# Shaping a minibinder against a KilA-N domain protein

The target was a KilA-N domain-containing protein from Bacteroides faecis, and its sequence here may cover just one domain. The binder was a 90-residue minibinder.

Target sequence: MNTNQIFQYNGSPITFHRGDNVMVNATEMAKPFGKSPKDFLKTEQTKTYVKALSEVRKILSSDLVQVIYGDNGGTWMHEDVALVFVE

Starting design: MSLEERAERLFEENPMAGFTLVPIFMVRYIDEIEKVLKKRGLSMDDFIEILKDSKKFIKFMAMVVEFYQSGGKDSVEEVVELFEKFLDEQ

The site combined target strands, carrying Phe7, Tyr9, Phe16 and Val22, with helices carrying Met29, Phe33, Leu83, Phe85 and Val86. This largely hydrophobic surface also offered the charges of Arg18 and Glu79. The binder met it mainly through its second helix.

All structures were computed, and effects on binding were estimated from the modelled interfaces rather than measured. Each round mutated the best design so far, called the incumbent.

## Round 1: A17I, L21E, I24P

These mutations fell in the binder's second helix, where Ala17 had touched target Val86, Leu21 had touched target Leu83, and Ile24 had rested against target Phe16, Glu79 and Leu83.

The variant was predicted to bind much more weakly and had no reliable placement on the target. Proline probably disturbed the helix, and glutamate brought charge to a nonpolar contact, but their effects were not separated.

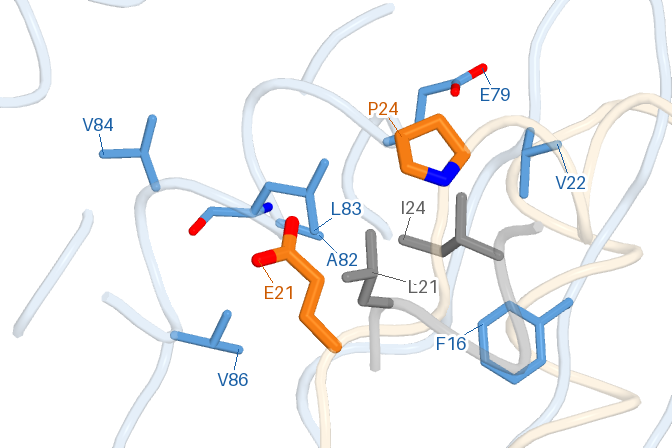
I24P and L21E, overlaid on the incumbent's pose near target Phe16, Glu79 and Leu83, with old side chains gray, new ones orange and target residues blue. Dashes in these pictures mark polar contacts in a single prediction; the description keeps to bonds found in a majority of the models.

## Round 2: N14D, D46E

Binder Asn14, in the loop before the second helix, had hydrogen-bonded to the backbone of target Val86. Binder Asp46, in the third helix, had made no consistent target contact.

The pair ranked worse, and the pose became uncertain. Asparagine's amide can donate a hydrogen bond to a backbone carbonyl, whereas aspartate's carboxylate cannot, making N14D the likelier cause.

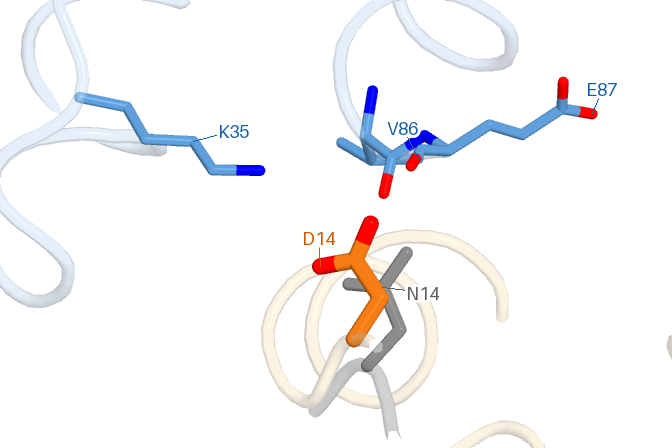
N14D beside target Lys35, Val86 and Glu87.

## Round 3: N14D

Here N14D came alone, again replacing the binder asparagine bonded to the backbone of target Val86.

It was predicted to diminish binding sharply, leaving no dependable pose. This supported a need for the amide, and repulsion from nearby target Glu87 may have added to the cost. The contacts did not explain why the loss was milder alongside D46E.

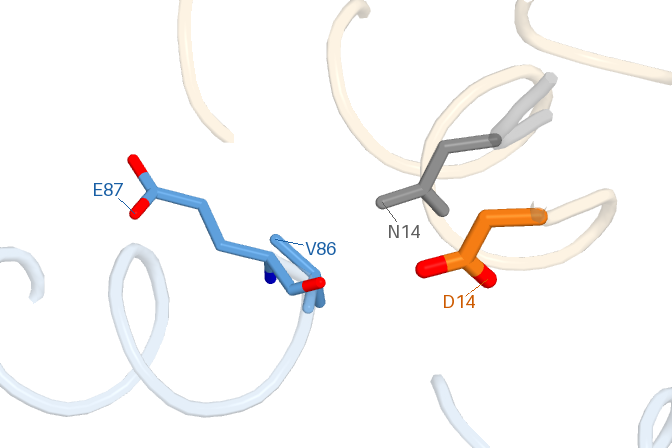
N14D with target Val86 and Glu87.

## Round 4: A17V, F19V, D31M

Along the binder's second helix, Ala17 had met target Val86, Phe19 had met target Tyr9, and Asp31 had formed a salt bridge with target Arg18.

The variant ranked about the same, so the incumbent stayed. Both valines kept their predecessors' partners, while binder Met31 only grazed target Arg18. Binder Pro15 and Met16 gained packing with target Phe33 and Met29, respectively, and binder Val27 made a backbone hydrogen bond to target Arg18. These gains may have offset the lost salt bridge.

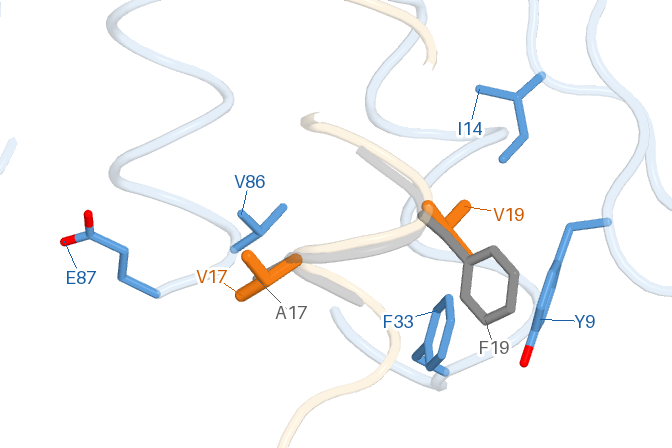
F19V and A17V near target Tyr9, Ile14 and Val86.

## Round 5: A17Y, I24E, I30K

In the same helix, binder Ala17 had contacted target Val86, binder Ile24 had contacted target Phe16, Glu79 and Leu83, and binder Ile30 had leaned on target Arg18.

This design was expected to be a far weaker binder and could not be placed with confidence. Glutamate near target Glu79 and lysine near target Arg18 would both pair like charges, while tyrosine may have been too bulky for an alanine's space.

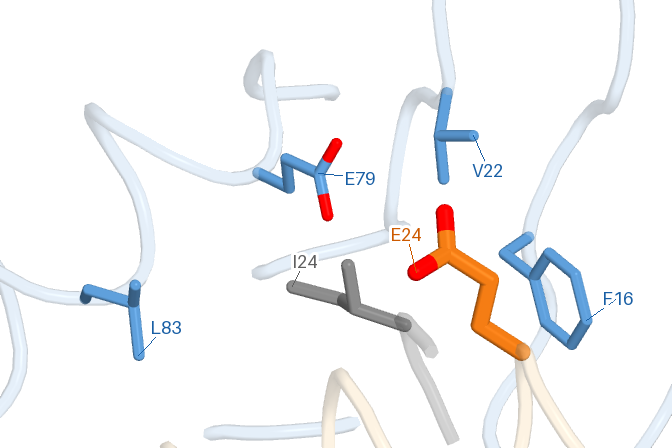
I24E among target Phe16, Val22, Glu79 and Leu83.

## Round 6: P15V, M16Q, I48E

At the start of the second helix, binder Pro15 had brushed target Phe33, and binder Met16 had nestled among target Ala30, Phe33, Lys35, Phe85 and Val86. Ile48, in the binder's third helix, had lacked a regular target partner.

The combination ranked far worse, with no trustworthy pose. Glutamine resembles methionine in length, but its polar amide is costly to bury. That made M16Q a plausible cause, although the other mutations could have unsettled the fold.

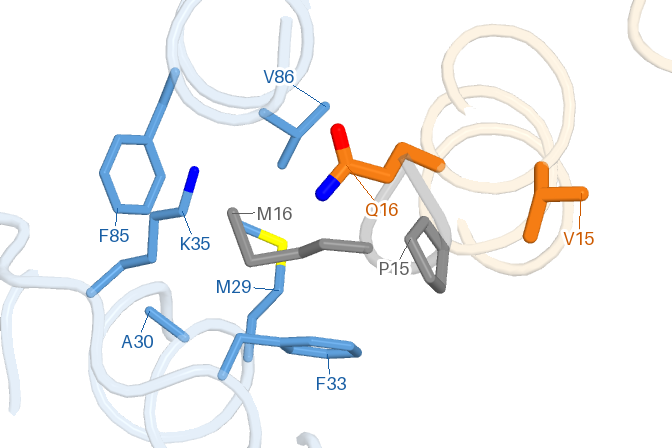
M16Q and P15V, overlaid on the incumbent's pose near target Phe33, Phe85 and Val86.

## Round 7: P15F, F19I, V27A

Binder Pro15 had lightly touched target Phe33, and binder Phe19 had lain against target Tyr9. Farther along the helix, binder Val27 had reached target Gln5, Phe7, Phe16, Arg18 and Val22.

Much weaker binding was predicted, and the complex had no convincing arrangement. Alanine may have left a gap at valine's well-surrounded position, though the other two mutations could have contributed.

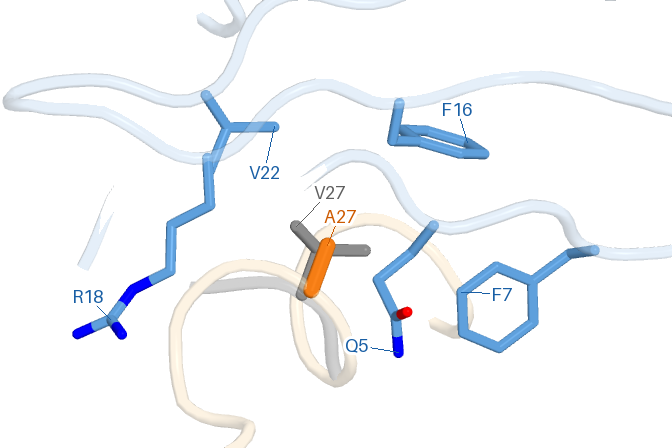
V27A, overlaid on the incumbent's pose near target Phe7, Phe16, Arg18 and Val22.

## Round 8: P23G

Binder Pro23 had sat in the middle of the second helix, against target Phe7 and Phe16.

With glycine there, the design was predicted to bind much more tightly and became the incumbent. Binder Gly23 scarcely reached the two rings, but binder Met16 gained contact with target Met29, and binder Ile24 with target Val24. Glycine is usually unfavorable in helices, yet here it probably let the helix settle closer to the target. It also restored the backbone NH that proline lacks.

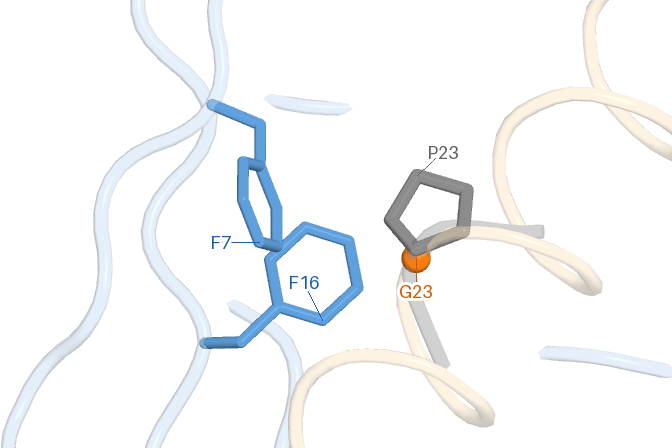
P23G facing target Phe7 and Phe16.

## Round 9: V27Y, D31E

In the new incumbent, binder Val27 had touched target Gln5, Phe7, Phe16, Arg18 and Val22, while binder Asp31 had paired with target Arg18.

The variant ranked far worse. Binder Glu31 kept the salt bridge. Binder Tyr27 contacted target Thr3, Ile6, Phe16 and Val22, hydrogen-bonded to the backbone of Thr3 and made a backbone hydrogen bond to target Arg18. Other contacts formed near the target's N-terminus, but binder Met16 lost target Phe85, binder Ile24 lost target Val22, and binder Ile30 lost target Gln5. The large ring may have shifted the interface, trading central packing for peripheral contacts.

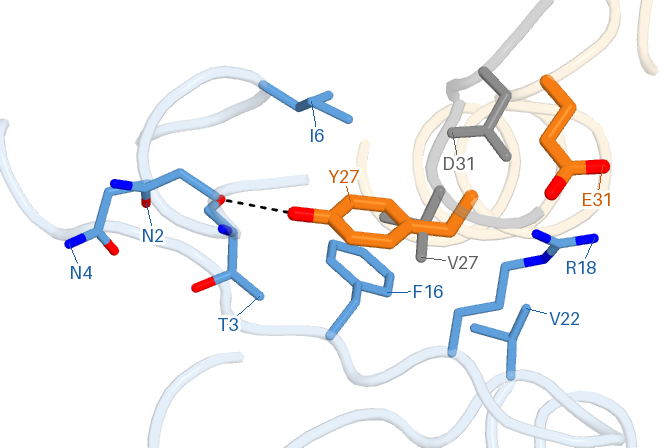
V27Y and D31E near target Thr3, Ile6, Phe16 and Arg18.

## Round 10: F19Y, T20A, I30W

On the incumbent's second helix, Phe19 had contacted target Phe7, Gln8, Tyr9 and Ile14. Binder Thr20 had met target Met29 and Val86, and binder Ile30 had met target Gln5.

Together the mutations were predicted to boost binding, and all were carried forward. Binder Tyr19 lay against target Phe7, Tyr9 and Ile14, binder Ala20 kept threonine's partners, and binder Trp30 reached target Asn4 and Ile6. Binder Met26 and Val27 exchanged target Phe7 for Ile6, while binder Val22 picked up that phenylalanine. Alanine may have favored the helix and avoided burying a hydroxyl, and tryptophan offered a broad surface, but no mutation could be credited alone.

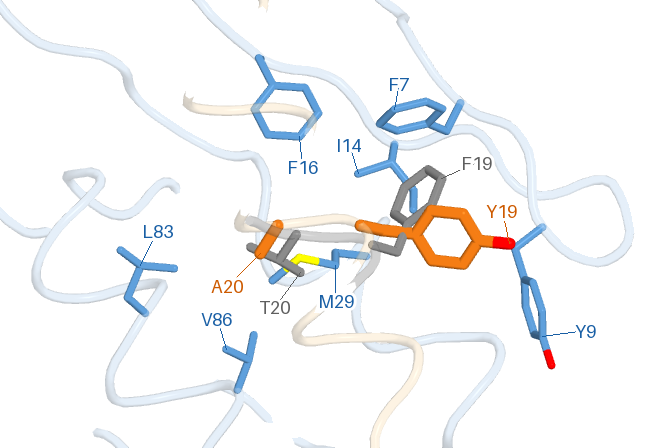
F19Y and T20A near target Phe7, Tyr9, Ile14, Met29 and Val86.

## Round 11: A20K

Binder Ala20 had faced target Met29 and Val86.

Lysine was expected to make a much weaker binder, and no credible pose emerged. A nonpolar space that accepted threonine or alanine probably could not hold a long, charged side chain.

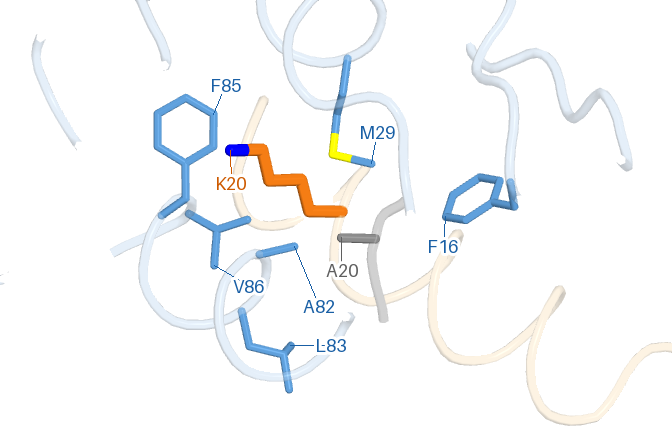
A20K among target Phe16, Met29, Leu83 and Val86.

## Round 12: L51I

Leu51, in the binder's third helix, had touched target Phe7.

Predicted binding was essentially unchanged, and the incumbent kept its leucine. Isoleucine made no lasting target contact, suggesting that this interaction contributed little.

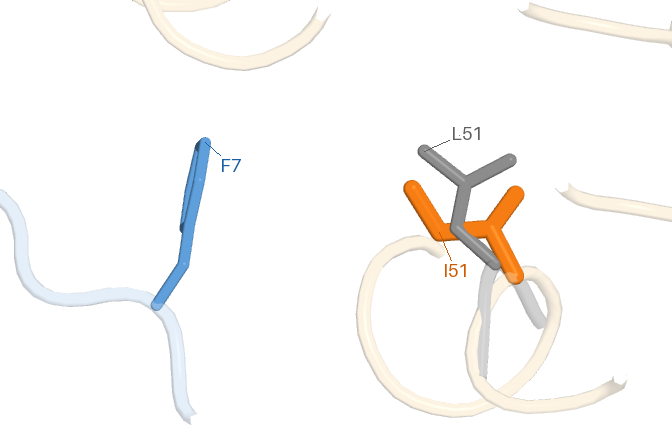
L51I beside target Phe7.

## Round 13: P15G, G23Y, F57W

Binder Pro15 had rested on target Phe33, and binder Gly23 had skimmed target Ile6, Phe7 and Phe16. Phe57, in the binder's fourth helix, had contacted target Phe7.

The set was predicted to diminish binding greatly, and the binder's placement was unresolved. Tyrosine probably blocked the close approach that glycine allowed, consistent with round 8, although the accompanying mutations may also have mattered.

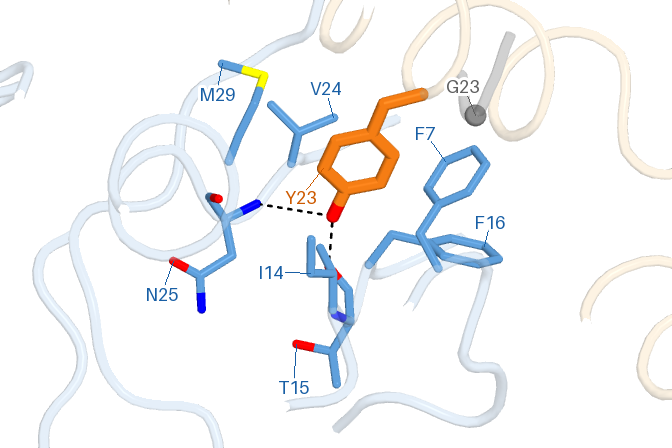
G23Y near target Phe7, Ile14, Phe16 and Val24.

## Round 14: M61L, E77K

Neither Met61, in the binder's fourth helix, nor Glu77, in its fifth, had consistently touched the target.

The variant ranked roughly level with the incumbent and was not adopted. The new side chains also stayed off the interface, which probably explained the neutral result.

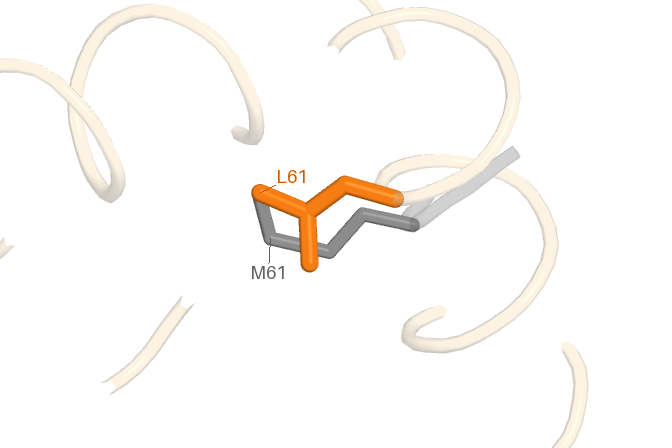
M61L, with no target residue near enough to draw.

## Round 15: Y29M, S75N

Binder Tyr29, in the second helix, and binder Ser75, in a loop, had both lacked persistent target contacts.

This pair was predicted to bind more tightly, and the variant became the incumbent. Neither new residue engaged the target. Elsewhere, binder Arg28 gained contact with target Val22, and binder Val27 lost target Ile6. An indirect adjustment of the helix was possible, but the contacts did not establish a cause.

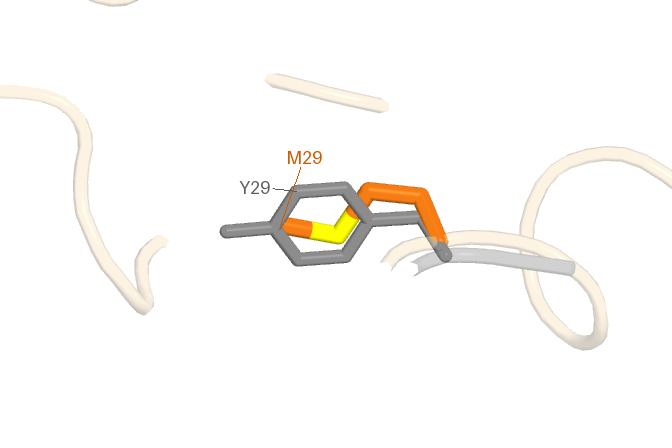
Y29M, with no target residue within drawing distance.

## Round 16: L21F, G23L, I24K

In the middle of the second helix, binder Leu21 had grazed target Leu83, and binder Gly23 had brushed target Ile6, Phe7 and Phe16. Binder Ile24 had fitted among target Phe16, Val22, Val24, Glu79 and Leu83.

The design ranked far worse and yielded no reliable complex. Leucine probably crowded the glycine position. Lysine might have paired with target Glu79, but would have brought charge into otherwise hydrophobic surroundings. The contribution of L21F was unknown.

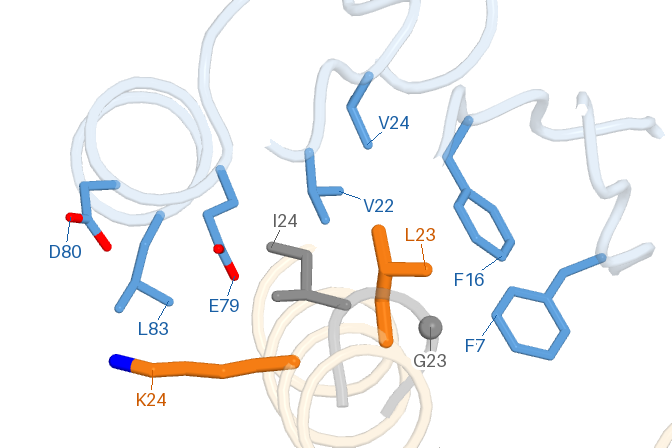
I24K and G23L near target Phe7, Phe16, Val24, Glu79 and Leu83.

## Round 17: I33V

Binder Ile33, late in the second helix, had made no regular contact with the target.

The variant was expected to be a weaker binder and was set aside. Valine also stayed clear of the target, but the contact shifts of round 15 reversed: binder Arg28 lost target Val22, and binder Val27 regained target Ile6. The shorter side chain may have altered the binder's internal packing and thus the seating of the helix.

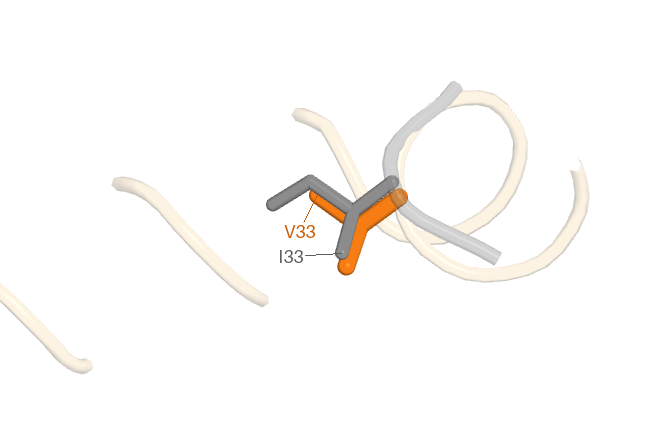
I33V, with no target residue close enough to show.

## The resulting design

The best design came from round 15 and carried F19Y, T20A, P23G, Y29M, I30W and S75N. It ranked far better than the start, with a confidently predicted interface.

Final sequence: MSLEERAERLFEENPMAGYALVGIFMVRMWDEIEKVLKKRGLSMDDFIEILKDSKKFIKFMAMVVEFYQSGGKDNVEEVVELFEKFLDEQ

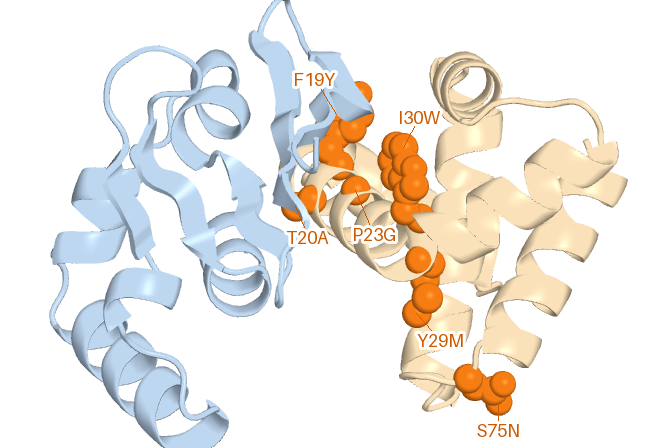
The whole final complex, with the target pale blue, the binder pale orange and side chains that differ from the start as orange spheres.

## What this target wanted from a binder

The predictions favored a helix lying close against the hydrophobic site. On the binder, Met16 filled the space by target Phe33, Phe85 and Val86, while Ile24 and Val27 covered target Phe16 and Val22. Every variant that changed these nonpolar anchors ranked far worse, though always with other mutations present.

Between the anchors, the predictions favored small binder residues, glycine at 23 and alanine at 20. Flanking them, the best design used aromatic Tyr19 against target Phe7, Tyr9 and Ile14, and Trp30 against target Asn4 and Ile6. Among polar contacts, the hydrogen bond from binder Asn14 to the backbone of target Val86 appeared important, whereas the salt bridge from binder Asp31 to target Arg18 seemed replaceable in one combination.

The predictions argued against aspartate at binder position 14 and lysine at 20. Less directly, they also disfavored a polar residue at 16, bulk at 23, charge or proline at 24, and a much smaller or larger side chain at 27. Away from the interface, they favored keeping binder Ile33 and the pair Met29 and Asn75, perhaps because these helped to position the binding helix.